Student: An arginine on one of the target's helices, surrounded by other arginines, reaches toward the binder's helix. The target is a DUF4136 domain-containing protein from Flavobacteriaceae, and the binder is a 69-residue minibinder.

Target sequence: MKRLLLLVLVLPSFVMAQEKIGNKIYKYGDVYHSIVGATLVSFDEAKAKTMSKTLEYFSDAGAKNIQSYTSVFLPGTEVSENTFIGTLDKRNIQTLIVIDIIDASQASMSRTTTSGFASANQKREKSISSTDNGWSSKSKGKSTSSSTSISTTKNVDFVTELNLRLTIFSKNDGFSAPVAVVEGRATNESPDTTPDQMARRIVRRMVKALDKQRAF

Starting binder: MSIDIKDLKVKVISRTENLIIYQLNTGQKVRYEKNSEGEWVSSAEQEDGTWVPLTEDEKEAVSEAIEDR

The two are predicted to dock like this:
Amino acid sequence: MKRLLLLVLVLPSFVMAQEKIGNKIYKYGDVYHSIVGATLVSFDEAKAKTMSKTLEYFSDAGAKNIQSYTSVFLPGTEVSENTFIGTLDKRNIQTLIVIDIIDASQASMSRTTTSGFASANQKREKSISSTDNGWSSKSKGKSTSSSTSISTTKNVDFVTELNLRLTIFSKNDGFSAPVAVVEGRATNESPDTTPDQMARRIVRRMVKALDKQRAF
Amino acid sequence: MSIDIKDLKVKVISRTENLIIYQLNTGQKVRYEKNSEGEWVSSAEQEDGTWVPLTEDEKEAVSEAIEDR
């Protein structure tokens, strides 16, 4: 009981205090020496180039014996928890890193009009505040004048913001609870930037920040 | 390679519905132009005045520099 009380007092302060560790990169928990030994990386949403670059970024920063989830487990195969843990143990994996997409925003953007604010795909602000569609759904929350909205939408679904979460698990507790979490964000104003390029940008920044924090 | 992507910085020089021109910190210009199909094409001005399409890695670097400006 006393331990829980002390943990509650300390944990809320520490956990609620998000720490910036890089360009749009934030951590929760202590990442120091959190990525040690043979390391397995899972990033299910990553296309082949992004996974390859992810492994490269970790290796260049000093992670040793870095492997992808798909180099260990066949894609599309269900893996039981016992088989998963048993495989990690047999391969002496010390660290498991799971990368997820936690948010992606899409919006139409107008860059050329003096009324661009009105048709205002000031994306999140408009989509949040103005309509029961409550969606950035589409844009618009917006003026009651629908004609303005129509002129700004070229039926383009862009990912204009991408948020990733990188979760670190350790063999020390059987990969049961996160050691630390890193969150990263990117925005896009370039008309031909893909979500996959944004993901690589975020992961590179995360790995650089982890290196600076001596995670390896 | 049509541009130098190391420590890249950009400024907007011109922006219309169909055309965006960026000035790079190297002195080069990068142009995003919408073609007749509505697709954006990116290119960099060379010393001889021709425009050479950006590679995927160059697009990635330019996009990041735009985010960071």

How do they meet?

Tutor: All structures and binding effects here are computed with a model rather than measured. That arginine is the target's Arg201, which forms a positive patch with Arg200, Arg204 and Arg205. The binder lays an acidic helix along it, while its strands meet the target loop containing Pro191 and Asp192.

Student: The first step changes serine 63 to leucine and aspartate 68 to glutamate, both in the binder's helix. What happens?

Tutor: Predicted affinity decreases. Ser63 hydrogen bonds to the target's Thr193 and Arg201, and Asp68 engages its Asn23 and Arg205. Leucine's side chain cannot hydrogen bond, which may matter, but the variant cannot be placed reliably and the substitutions come together.

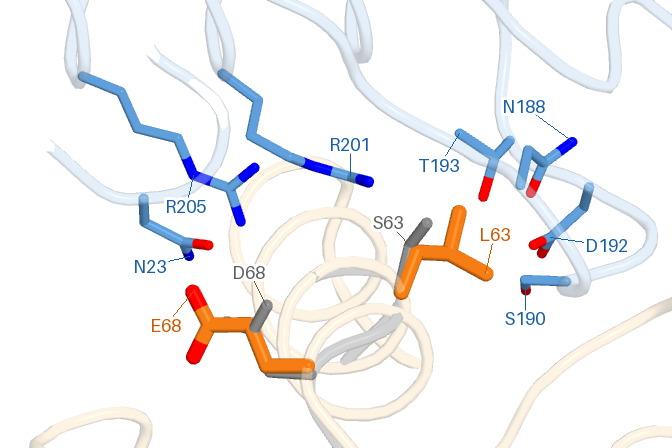
Serine 63 to leucine and aspartate 68 to glutamate near target Asn23, Thr193, Arg201 and Arg205, with old side chains gray, new ones orange and target residues blue. In every panel, a dashed line is a polar contact in that particular model; some don't hold up in repeat predictions, and the text doesn't count them.

Student: What about glutamate 60 to aspartate with glutamate 64 to aspartate?

Tutor: The pair comes out behind in the prediction. From the helix, Glu60 forms a salt bridge with target Arg200, and Glu64 with Arg204 and Arg205. The new arrangement is uncertain, but since the charges are preserved, shorter reach is a plausible cause.

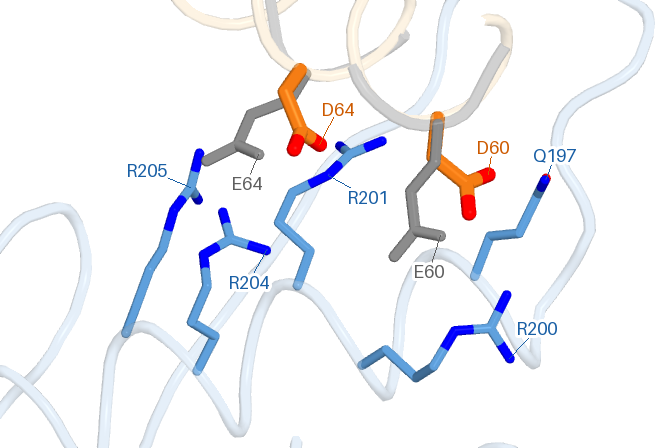
Glutamates 60 and 64 to aspartate, beside target Arg200, Arg201, Arg204 and Arg205.

Student: And glutamate 67 to phenylalanine, near the helix's end?

Tutor: That variant is predicted to bind more weakly. Glu67 pairs with the target's Lys24, Arg201 and Arg205 and hydrogen bonds to its Thr187 backbone. No dependable structure emerges, but an uncharged ring seems poorly suited to such polar surroundings.

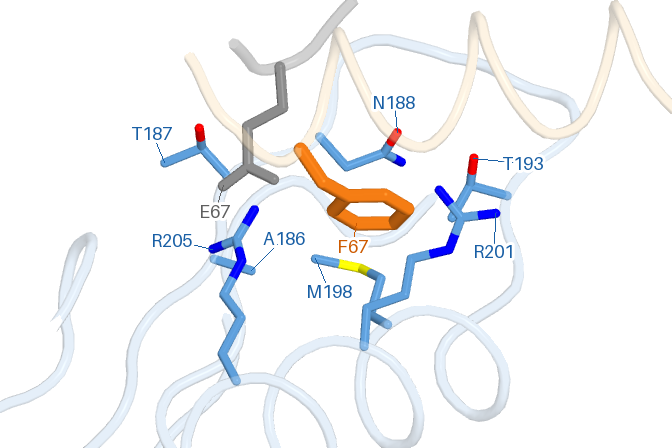
Glutamate 67 to phenylalanine, with target Thr187, Arg201 and Arg205.

Student: How does tryptophan 40 to phenylalanine fare with glutamate 60 to leucine?

Tutor: The calculation disfavors it. Trp40, on the fourth strand, rests against target Pro191, and Glu60 pairs with target Arg200. A smaller ring or the missing charge could be responsible, though the variant's contacts are unresolved.

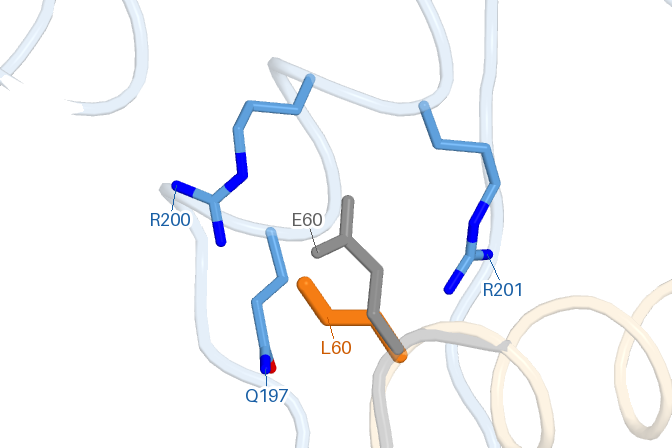
Glutamate 60 to leucine, near target Gln197, Arg200 and Arg201.

Student: What does glutamate 64 to arginine do?

Tutor: It is computed to be unfavorable, so the starting design remains the current lead. An acid paired with target Arg204 and Arg205 becomes a positive residue. Repulsion is a reasonable inference, although there is no trustworthy placement to confirm it.

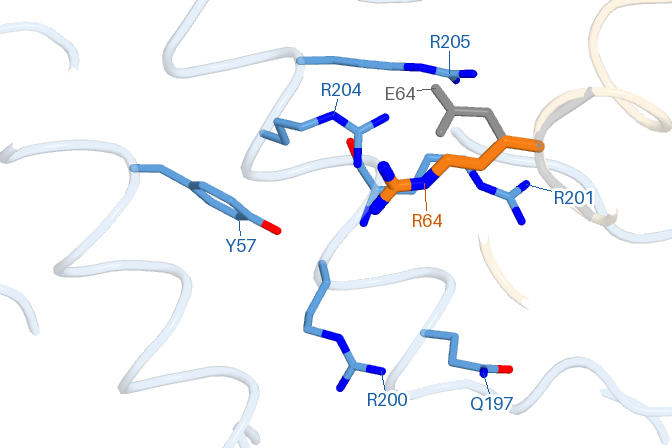
Glutamate 64 to arginine, among target Arg201, Arg204 and Arg205.

Student: The next step combines glutamate 17 to aspartate and glutamate 56 to aspartate. How does it do?

Tutor: Predicted affinity increases, and both substitutions enter the current lead. On the helix, Glu56 only hydrogen bonds to target Gln197. Asp56 keeps that partner, also bonds to it through the backbone, and adds salt bridges to target Lys49 and Arg200. Loop residue 17 goes from no lasting contact to grazing target Met109. The contacts point toward position 56, but this step cannot separate the two.

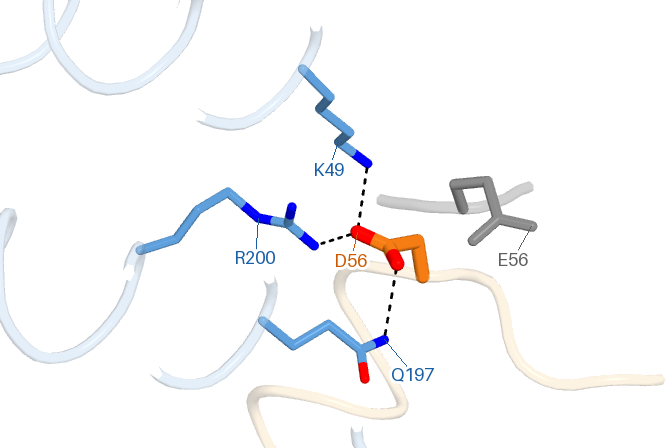
Glutamate 56 to aspartate, with target Lys49, Gln197 and Arg200.

Student: What of threonine 16 to glutamine with glutamate 67 to valine?

Tutor: It falls far behind the current lead in the prediction. Thr16, on the first strand, has no regular partner, whereas valine cannot reproduce Glu67's salt bridges and hydrogen bonds. That loss is the likelier cause, though how this variant would sit is unclear.

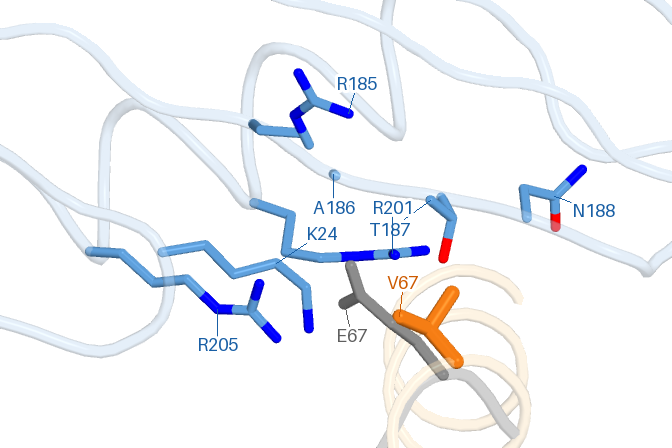
Glutamate 67 to valine, near target Lys24, Thr187, Arg201 and Arg205.

Student: And aspartate 7 to asparagine with lysine 59 to isoleucine?

Tutor: This design is predicted to bind much more tightly and becomes the current lead. Lys59, on the helix, forms a salt bridge with target Asp192. Ile59 gives that up and nestles against Asp192, Thr193 and Gln197. Broader packing may help, as may removing a positive charge near so many arginines. Loop residue 7 stays out of the interface, but its share is not isolated.

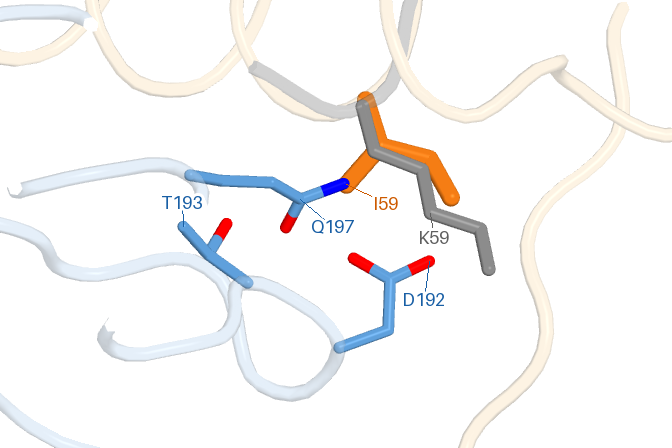
Lysine 59 to isoleucine, beside target Asp192, Thr193 and Gln197.

Student: What about valine 12 to leucine, on the first strand?

Tutor: It is favored by the calculation and is carried forward. Neither side chain makes steady contact with the target, so direct contacts do not explain this. The binder's Tyr32 gains a hydrogen bond to target Ser190, perhaps through a small adjustment of the sheet.

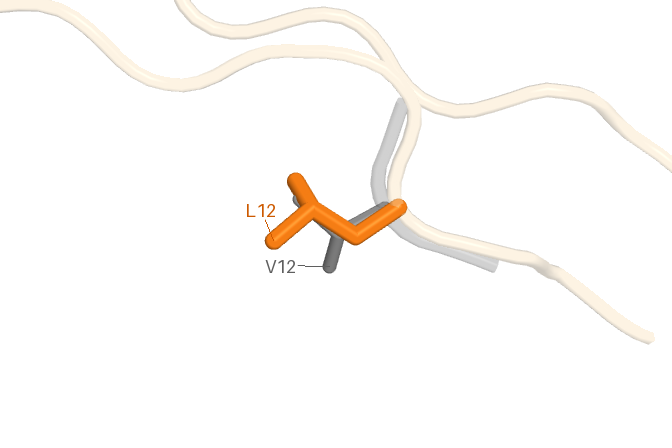
Valine 12 to leucine, with no target residue near enough to draw.

Student: How does glutamate 64 to tryptophan turn out?

Tutor: Predicted affinity decreases sharply. Trp64 lies against target Arg201 and Arg204, but the salt bridges to Arg204 and Arg205 disappear. The binder shifts, its Ile59 leaves target Thr193, and its Glu60 trades target Arg201 for Arg200. Packing apparently cannot replace the negative charge here.

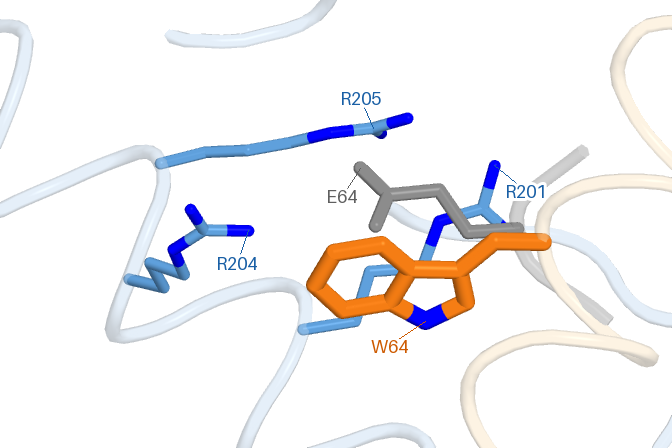
Glutamate 64 to tryptophan, with target Arg201, Arg204 and Arg205.

Student: And glutamate 64 to lysine with arginine 69 to glutamine?

Tutor: The pair is strongly disfavored by the calculation. Lysine puts a positive charge where Glu64 meets the target's arginines, and glutamine removes the charge that pairs the binder's terminal Arg69 with target Glu189. Either could hurt, and the model settles on no convincing complex.

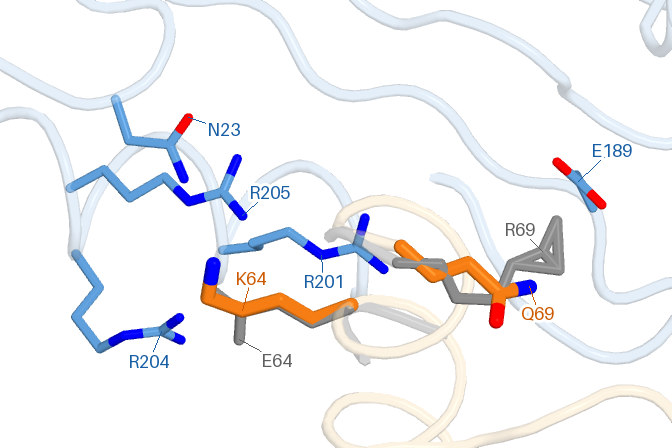
Glutamate 64 to lysine and arginine 69 to glutamine, near target Glu189, Arg204 and Arg205.

Student: What happens with aspartate 56 to glutamate alone?

Tutor: This reversal is predicted to bind more weakly. Glu56 keeps the salt bridges to target Lys49 and Arg200 and the backbone bond to Gln197, but loses the other hydrogen bond and the packing with Gln197. The binder moves, and Ile59 loses Gln197 too. With the charge unchanged, this suggests that the shorter acid fits better.

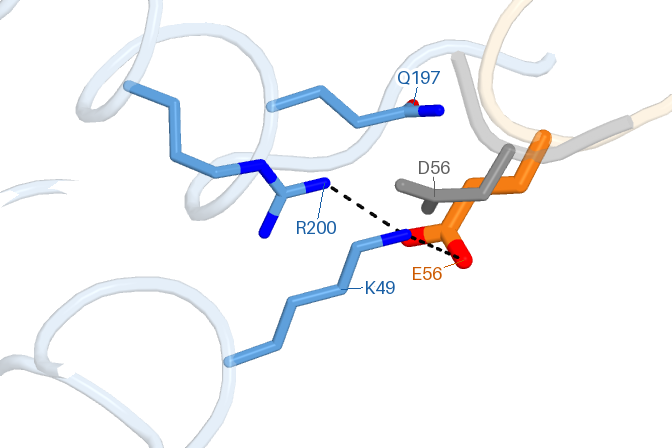
Aspartate 56 to glutamate, beside target Lys49, Gln197 and Arg200.

Student: How about serine 42 to leucine with glutamate 67 to tyrosine?

Tutor: That step is computed to be highly unfavorable. Ser42, on the fourth strand, hydrogen bonds to target Asp192, and Glu67 sits among positive residues. Both replacements are bulkier and uncharged, and probably disrupt those polar contacts, but no reliable geometry shows which matters more.

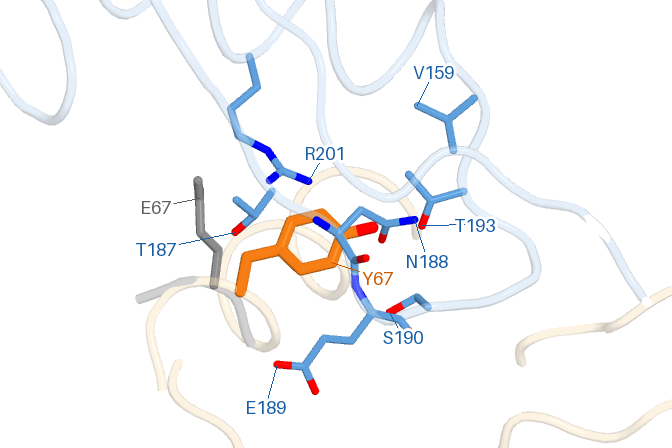
Glutamate 67 to tyrosine, near target Thr187, Asn188 and Arg201.

Student: And lysine 34 to tyrosine, on the third strand?

Tutor: Predicted affinity is essentially unchanged, and the current lead keeps its lysine. Lys34 sits near the like charge of target Arg111, whereas Tyr34 leans on Arg111 and Met109. The binder also shifts, gaining some contacts while its Ile20 and Tyr32 come off target Pro191. The gains and losses may cancel.

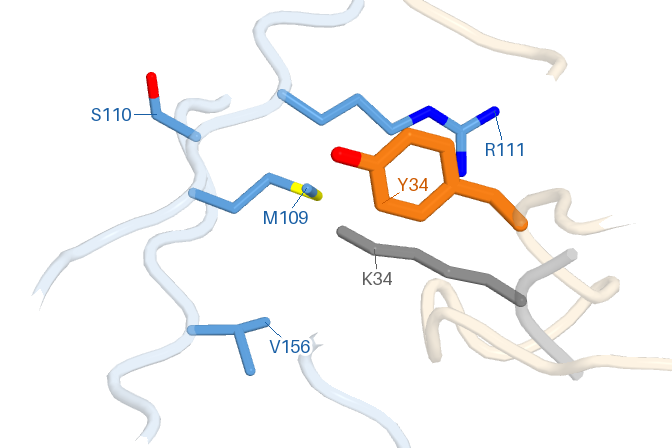
Lysine 34 to tyrosine, with target Met109 and Arg111.

Student: What does aspartate 56 to glutamate do alongside isoleucine 59 to arginine?

Tutor: The variant comes out far behind in the prediction. Glu56 again keeps its salt bridges but has less contact with target Gln197. Arg59 touches only target Asp192, giving up Thr193 and Gln197. Since Glu56 alone costs less, arginine probably adds to the loss through poorer packing or its positive charge.

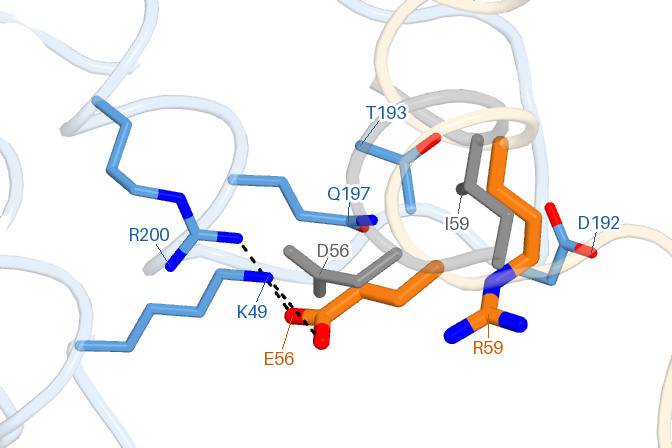
Aspartate 56 to glutamate and isoleucine 59 to arginine, with target Lys49, Asp192, Thr193, Gln197 and Arg200.

Student: What about aspartate 57 to leucine with arginine 69 to lysine?

Tutor: Binding is predicted to be much weaker. Asp57, on the helix, pairs with target Lys49, and Arg69 with target Glu189. Neither replacement holds on to the target, even though lysine keeps the positive charge, and the binder shifts. Either lost salt bridge could contribute.

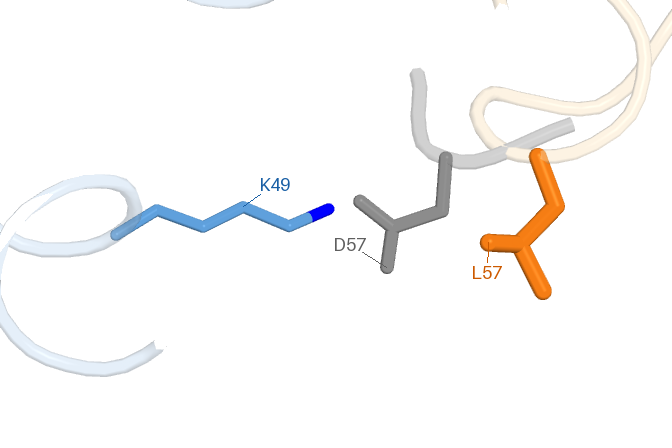
Aspartate 57 to leucine, near target Lys49.

Student: And aspartate 56 to serine?

Tutor: The calculation strongly disfavors it. Ser56 preserves the hydrogen bonds to target Gln197 but loses the salt bridges to Lys49 and Arg200, and the binder settles differently. Together with the milder loss for glutamate, this suggests that charge matters most here and length refines the fit.

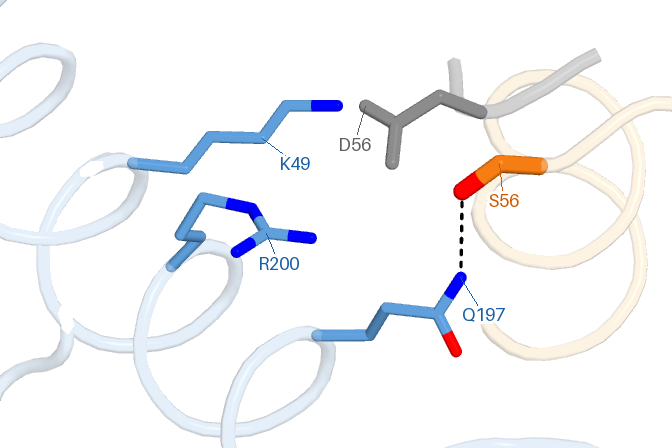
Aspartate 56 to serine, with target Lys49, Gln197 and Arg200.

Student: Which design is best overall?

Tutor: It is the one carrying aspartate 7 to asparagine, valine 12 to leucine, glutamate 17 to aspartate, glutamate 56 to aspartate and lysine 59 to isoleucine. It is predicted to bind far more tightly than the start, with a confidently modelled interface.

Final binder: MSIDIKNLKVKLISRTDNLIIYQLNTGQKVRYEKNSEGEWVSSAEQEDGTWVPLTDDEIEAVSEAIEDR

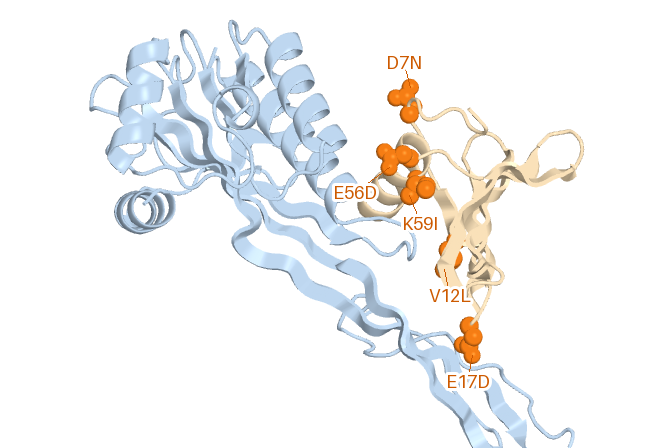
The final complex, with the target pale blue, the binder pale orange and side chains that differ from the start as orange spheres.

Student: So what does this target want from a binder?

Tutor: The predictions favor an acidic helix facing the target's arginines and lysines. On the binder, that means a short aspartate at 56 and glutamates at 64 and 67, with Asp57 and Glu60 adding salt bridges. Between the acids, they favor a design with compact, nonpolar isoleucine at 59. Leucine at 12 appears to help indirectly.

In the modelled complex, the binder's Ile20, Tyr32 and Trp40 cover target Pro191, its small Ser42 and Ser63 supply hydrogen bonds, and its Arg69 meets target Glu189, though none of these is varied alone. The predictions argue against hydrophobic or aromatic residues at 67, tryptophan or a positive charge at 64, a positive charge at 59, and lengthening or neutralizing the acid at 56.